Mutational exploration of a nanobody interface with PtsH

A serine at the mouth of a helix, followed directly by two isoleucines, marked the site examined on PtsH, the bacterial phosphocarrier protein. A neighboring helix presented small alanines among basic side chains, with loops alongside. All structures and outcomes described here were computational predictions, and none was measured experimentally.

Target sequence: MTDYKILSRTTTIKNALGMHARPAAMIAKLALNATAAIWIGDGENRADASSIIDMLSLGCPKGYEVTLEAENEADMPILDSIKDIIDKGFGENLDG

Starting nanobody: ELQLVESGGGLVQAGGSLTVSCAASGFTLSDYLTGWSRQAPGKERELVAAITSDGLRDYADTVKGRFTISRDNAKNTLYLQMNSLKPEDTAMYYCAAMRTERYGGTDVEPIYWGQGTQVTVSG

Structure prediction before any mutation:
């Protein structure tokens, strides 16, 4: 018997510079508080959201849709916090 | 003048340890995401360790548990302690700085690289 839960959120990269060093650091700081791994993916590849190096390798420019996934239901508030900062463009300029 | 100068490279035997350092001048390292990249002959540059402005550290899987990044803010110097070295760690090691501060307007995140320091691990 397998119970299946959807522990994911979808959003779009909005800031002009995309997933660069500052956004990666902001996400990692939130993800490190998680009980289990949190993932951010672009449909082809995914990165550990607690790993700055992993996220920089993902390289999501403005306009890319990303999927956030938690492995533990207890981490959904953290997932929602990460989505919120992405939705706000990391507080950066959206048009350059 | 903005500079990053690496030092401390050399020849070590497999299983050995080495510390490389990177002295910064003209800017404050702790304002940046800083890290160490390496490039072996014929390979692309690989970021292996990073430390944020507020001290969060991260490592590539290939070096996790063996390498330790640190920053001395008073000396404006970045370090990489490399333990349990393997022949595949042989590379030119570069330090890098990437801005993590909020930018207004059309500001661009700078990337600074040094000239590198060679680490050679003999099997």
């Amino acid at each position: 018997m397998t119970d299946y839960k959807i522990l994911s959120r979808t959003t779009t990269i909005k800031n002009a510079l995309g997933m660069h060093a500052r956004p990666a650091a902001m996400i990692a700081k939130l993800a490190l508080n998680a009980t289990a791994a949190i993932w951010i993916g672009d449909g082809e590849n995914r990165a550990d959201a607690s790993s700055i190096i992993d996220m920089l390798s993902l390289g999501c420019p403005k306009g890319y849709e990303v999927t956030l996934e938690a492995e533990n239901e207890a981490d959904m508030p953290i997932l929602d916090s990460i989505k919120d900062i992405i939705d706000k463009g990391f507080g950066e300029n959206l048009d350059g | 003048e903005l500079q990053l100068v690496e030092s401390g490279g050399g020849l070590v035997q497999a299983g050995g340890s080495l510390t490389v350092s990177c002295a910064a001048s003209g800017f404050t390292l702790s304002d940046y995401l800083t890290g160490w990249s390496r490039q072996a002959p014929g390979k692309e540059r690989e970021l292996v360790a990073a430390i944020t402005s507020d001290g969060l550290r991260d490592y590539a899987d290939t070096v996790k548990g063996r390498f330790t990044i640190s920053r001395d803010n008073a000396k404006n110097t970045l370090y990489l302690q490399m333990n349990s070295l393997k022949p595949e760690d042989t590379a030119m090691y570069y330090c890098a700085a990437m801005r993590t501060e909020r930018y207004g307007g059309t500001d661009v995140e700078p990337i600074y690289w040094g000239q590198g320091t060679q680490v050679t691990v003999s099997g």

Residues were numbered sequentially along each chain, not by an antibody convention. In the starting model, the nanobody's CDR2 lay against target Lys29, Leu32 and the stretch from Ser51 to Ile53. CDR1 met target Ala21 and Ile52, while CDR3 covered target His20 to Arg22. Each trial mutated the running best and was compared with it.

The first trial, D54L in CDR2, ranked far lower than the starting design. Binder Asp54 had rested against target Lys29 and formed a salt bridge with it. Leucine is similar in shape but uncharged, and no reliable binding mode was predicted for it, which suggested that the charge pair helped to position the loop.

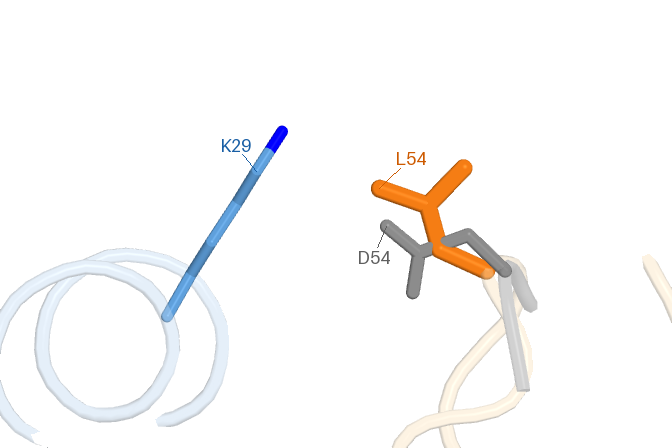
D54L beside target Lys29, with the old side chain in gray, the new one in orange and the target residue in blue. In every panel, a dashed line is a polar contact in that particular model; only those that persist from model to model count as bonds in the text.

R102Y, in CDR3, was computed to be favorable and became the running best. The arginine had only grazed target Arg22, whereas the tyrosine lay against target Leu17, Arg22, Glu92 and Asn93 and hydrogen-bonded to the Asn93 backbone. Replacing a positive charge near Arg22 with a broad aromatic surface plausibly outweighed the loss of a hydrogen bond between binder Glu109 and target His20.

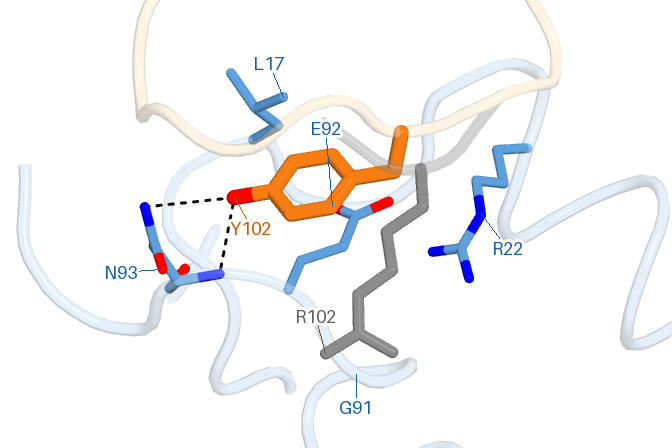
R102Y among target Leu17, Arg22, Glu92 and Asn93.

The CDR2 mutation D58V was predicted to destabilize the complex severely. Binder Asp58 had hydrogen-bonded to target Ser51 and to the backbone of Ile52 and Ile53. A carboxylate suits the exposed amide groups at the start of a helix, and valine's inability to accept such bonds probably explained why the variant could not be placed with confidence.

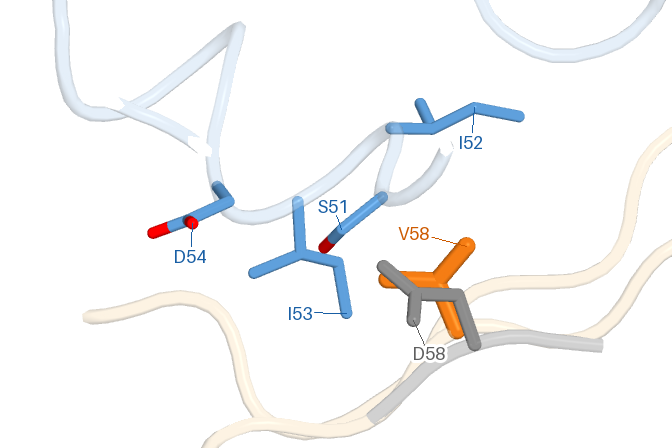
D58V overlaid on the earlier pose, with target Ser51, Ile52 and Ile53.

By the score, A50T/D54I/D58T was greatly inferior. These CDR2 mutations enlarged the alanine that touched target Ile53 and removed the carboxylates facing target Lys29 and Ser51. No dependable pose emerged, in keeping with the earlier aspartate substitutions, although the individual effects could not be separated.

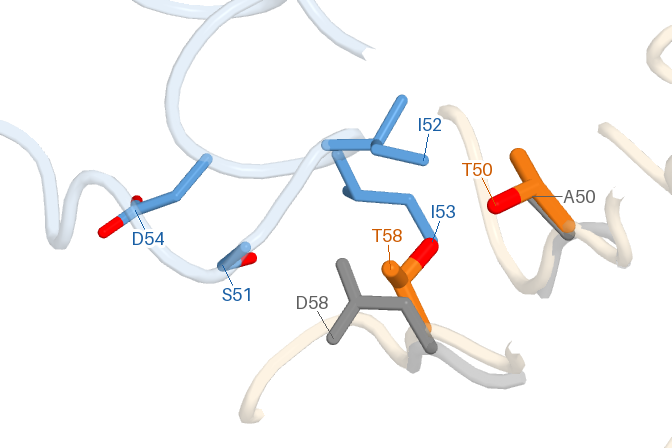
D58T and A50T overlaid on the earlier pose, near target Ser51, Ile52 and Ile53.

D58F/G104A/G105R ranked far lower and left the binding mode unresolved. In CDR3, Gly104 had made no persistent contact and Gly105 had merely brushed target Asn93. The loss of the hydrogen bonds from binder Asp58 offered the simplest explanation, though replacing the glycines may also have restricted the loop.

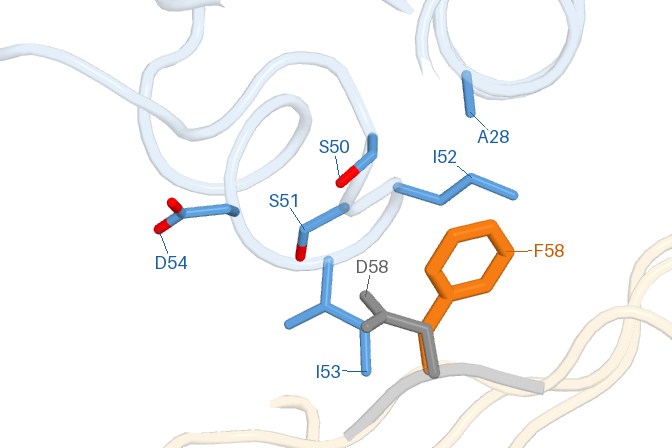
D58F overlaid on the earlier pose, with target Ala28 and Ser50 to Asp54.

The CDR3 mutation T100H was computed to be unfavorable. Threonine had sat against target Ala21, but histidine made only glancing contact with target His20 and Arg22, and binder Tyr102 lost its packing against Arg22. In this version of the loop, the larger ring apparently fitted less well than the compact threonine.

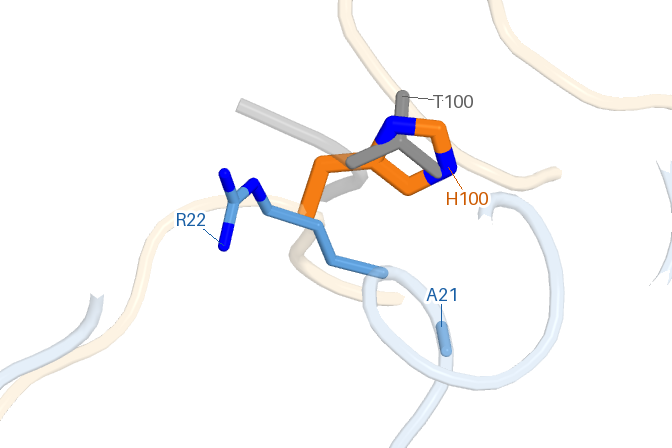
T100H beside target Ala21 and Arg22.

For T52R/L56I/G104A, the prediction was a large destabilization, with no credible pose. In CDR2, Thr52 had lightly touched target Ile52 and Leu56 had leaned on target Leu32, while Gly104 of CDR3 had no steady partner. A long, charged arginine may have been poorly suited to this hydrophobic patch, but the trial did not isolate it.

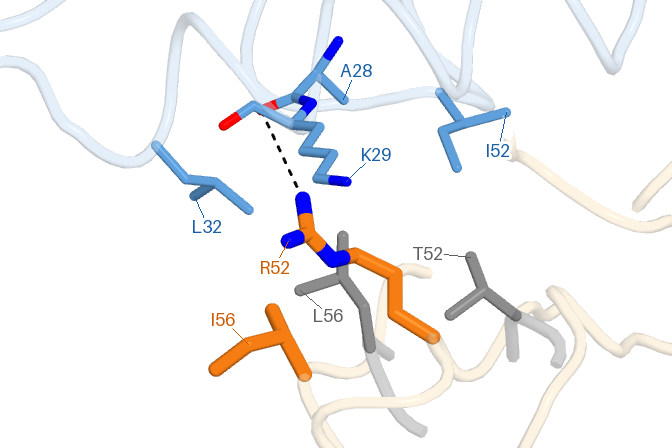
T52R and L56I with target Ala28, Lys29, Leu32 and Ile52.

D54Q ranked lower than the running best. The salt bridge to target Lys29 disappeared, and the glutamine found no lasting contact in its place. The penalty was milder than that of leucine in the starting design, yet polarity alone did not seem to substitute for a negative charge.

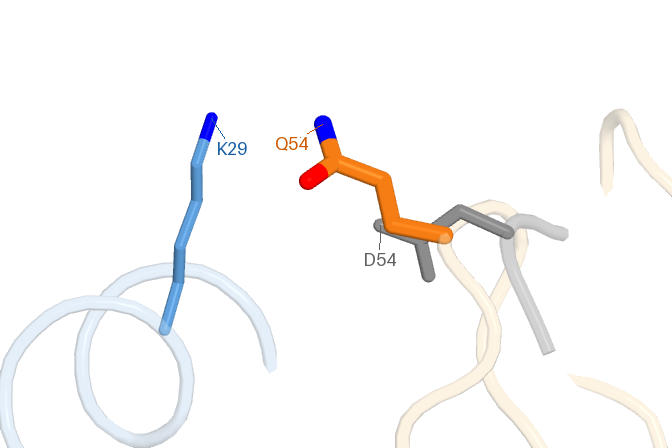
D54Q opposite target Lys29.

L56I/R99I/T100H was far superior by the score and was carried forward. Binder Ile56 kept the contact with target Leu32 and also reached Lys29, while binder Thr52 settled against target Ala25. In CDR3, Ile99 made no steady contact where arginine had skimmed target Ala21 and Arg22, and His100 packed against Arg22 where threonine had met Ala21.

Binder Tyr102 gave up its packing against target Arg22 and Glu92 and its bond to the Asn93 backbone. Binder Asp107 now bonded to that backbone, despite approaching the like-charged Glu92. Removing a positive charge near Arg22 may have allowed this rearrangement, but no single mutation could be credited. Since T100H alone had been unfavorable, its effect may have depended on its neighbors.

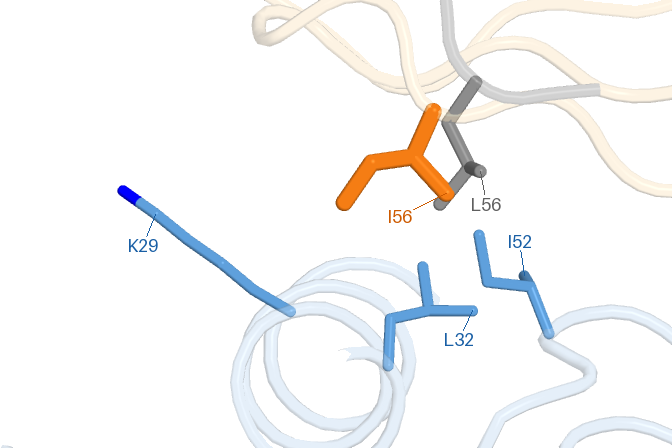
L56I with target Lys29, Leu32 and Ile52.

D54A/Y102I/G105K was computed to be highly unfavorable, and its orientation on the target was uncertain. It removed the salt bridge to target Lys29, replaced the ring resting on target Asn93 and put a lysine where glycine had just reached that residue. The lost charge pair was a likely contributor.

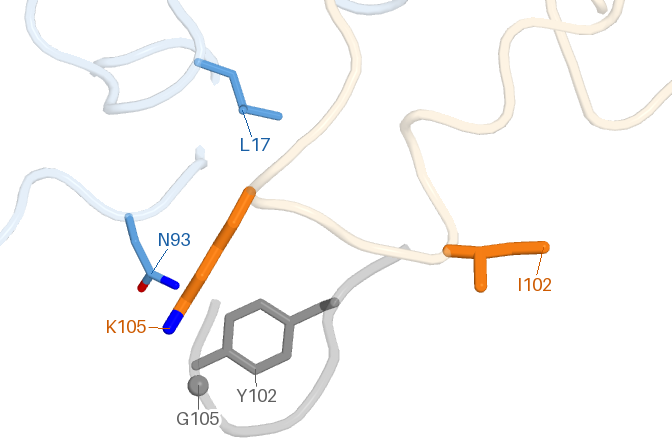
G105K and Y102I overlaid on the earlier pose, near target Leu17 and Asn93.

The trial of D54N/G105A/D107E ranked far lower and gave no trustworthy pose. Asparagine preserved the shape facing target Lys29 but not the charge. Binder Asp107 had nestled against target Leu17 and Glu92 while hydrogen-bonding to Asn93, so a longer acid, or an added methyl at nearby position 105, could also have disturbed the fit.

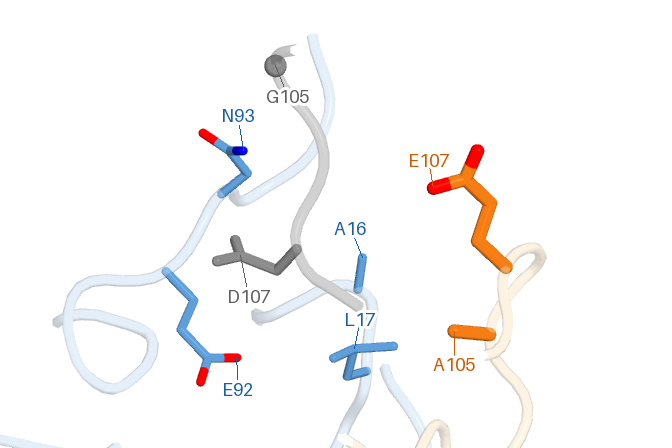
D107E and G105A overlaid on the earlier pose, with target Leu17, Glu92 and Asn93.

In CDR1, L33Q was predicted to be strongly destabilizing. The leucine had spanned target Ala21 and Ile52, linking nonpolar surfaces on two helices. With glutamine the nanobody could not be positioned reliably, presumably because an amide is costly to bury between side chains that offer no hydrogen bonds.

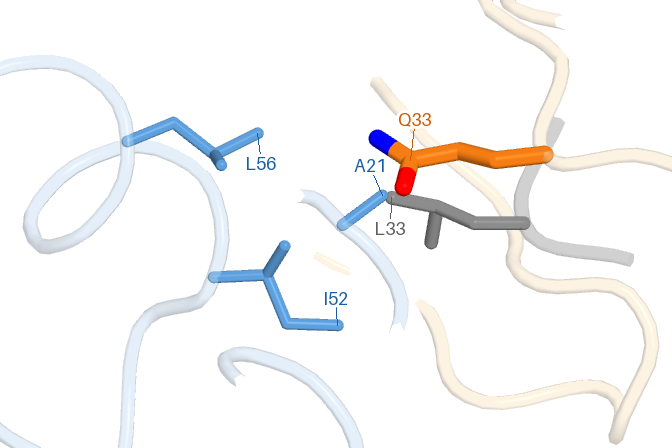
L33Q among target Ala21, Ile52 and Leu56.

Y59I/D107L/E109M proved much inferior by the score. Position 59 of CDR2 only skirted target Ile53 with either residue. Binder Glu109, however, had been hydrogen-bonding to target His20 and the backbone of Ala21 and Arg22, and methionine retained only packing against His20. Binder Leu107 lost the aspartate's bonds to target Asn93 and made only faint contacts. The loss of these polar interactions in CDR3 was the probable cause, though it could not be apportioned.

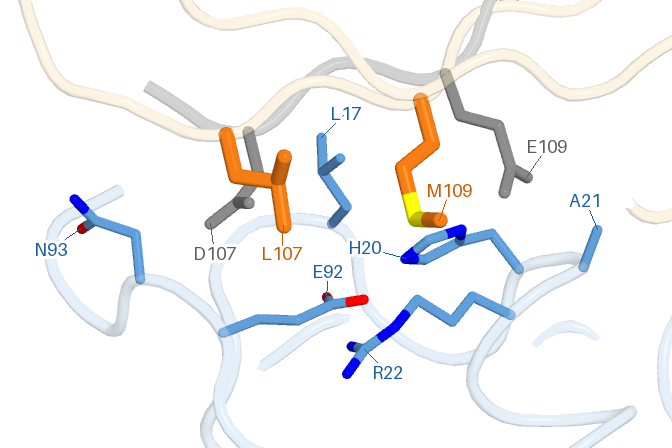
E109M and D107L with target Leu17, His20, Ala21, Arg22, Glu92 and Asn93.

T52S/T106R/I111T ranked higher and became the running best. The smaller Ser52 scarcely reached target Ala25 and Ile52, against which threonine had packed, but binder Ile56 gained contact with Ile52 and binder Asp54 packed against target Lys29. Trimming position 52 may have let these neighbors settle closer. CDR3 positions 106 and 111 had no steady target partner before or after, so the contacts did not explain any part they played.

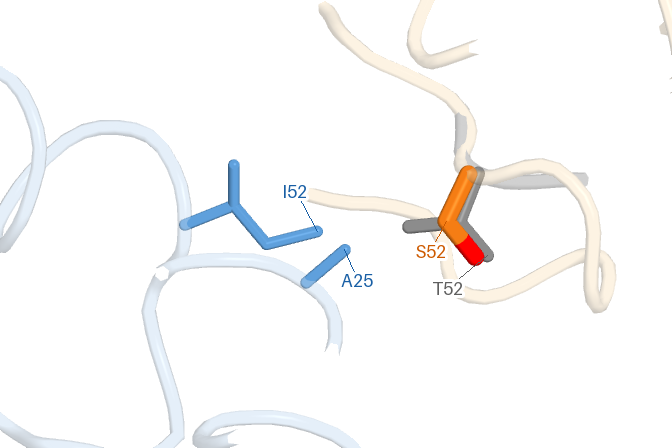
T52S beside target Ala25 and Ile52.

A50Y, in CDR2, was computed to be about neutral and was not retained. Tyrosine lay against target Ile53, which alanine had by then hardly touched, and binder Leu47 and Met98 both gained contact with target Leu56. There was evidently room for a ring, but the added packing brought no clear predicted benefit.

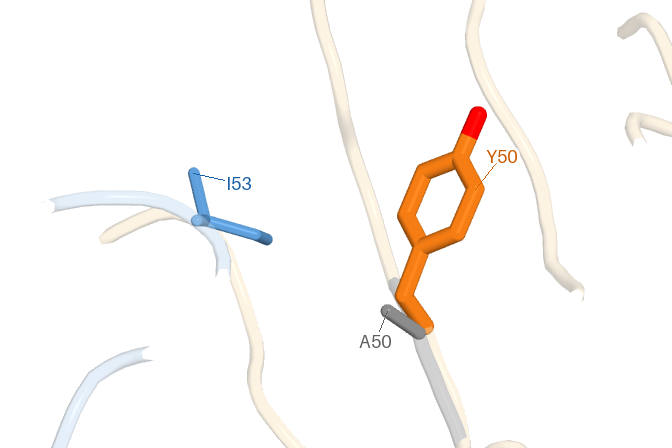
A50Y next to target Ile53.

I56Y/D58K/D107E ranked far lower, and no convincing complex was modelled. It placed a bulky ring where isoleucine had fitted against target Lys29, Leu32 and Ile52, reversed the charge facing target Ser51, and lengthened the acid beside target Asn93. The result matched every other replacement of binder Asp58, although all three mutations may have contributed.

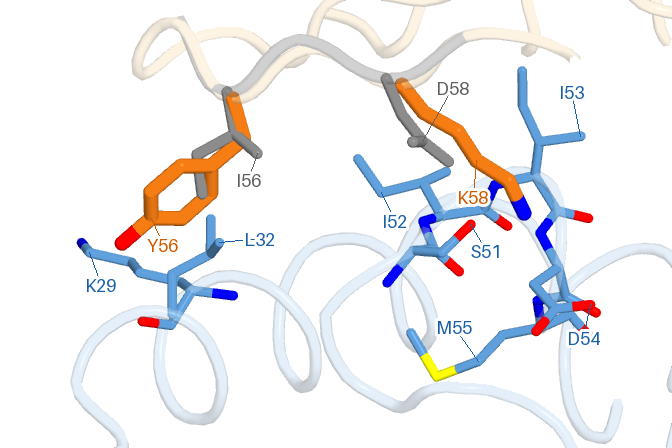
I56Y and D58K overlaid on the earlier pose, with target Lys29, Leu32 and Ser51 to Met55.

The best design overall carried T52S/L56I/R99I/T100H/R102Y/T106R/I111T. It ranked far higher than the start, and its interface was predicted with confidence.

Final nanobody: ELQLVESGGGLVQAGGSLTVSCAASGFTLSDYLTGWSRQAPGKERELVAAISSDGIRDYADTVKGRFTISRDNAKNTLYLQMNSLKPEDTAMYYCAAMIHEYYGGRDVEPTYWGQGTQVTVSG

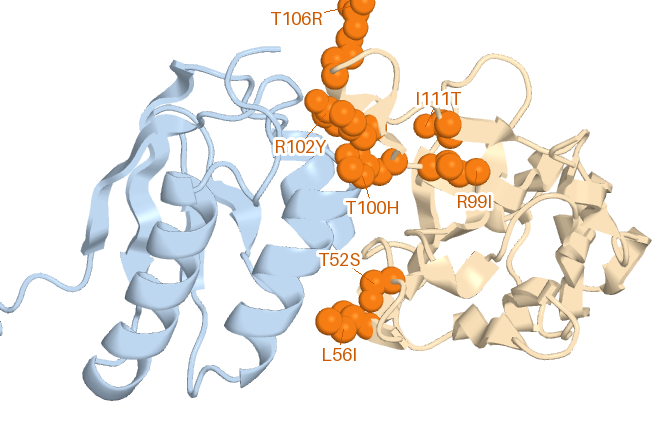
The final complex, with the target in pale blue, the binder in pale orange and the side chains that differ from the start as orange spheres.

The predictions favored a binder with well-placed acids around a hydrophobic center. In CDR2, these were Asp58, bonded to target Ser51 and the adjoining helix backbone, and Asp54, paired with target Lys29. In CDR3, Glu109 engaged target His20 and the backbone beyond it, and Asp107 engaged target Asn93, although the evidence for both came from combined mutations. The center called for a nonpolar Leu33 over target Ala21 and Ile52. Around it, binder Ile56, framework Leu47 and Met98 covered target Leu32, Ile53 and Ala21 respectively, and the higher-ranked designs had shed arginines near target Arg22.

The predictions argued against neutralizing the interface acids, making binder position 33 polar or introducing His100 by itself. Extra bulk at binder position 50 was tolerated, but more contact did not in itself earn a higher rank.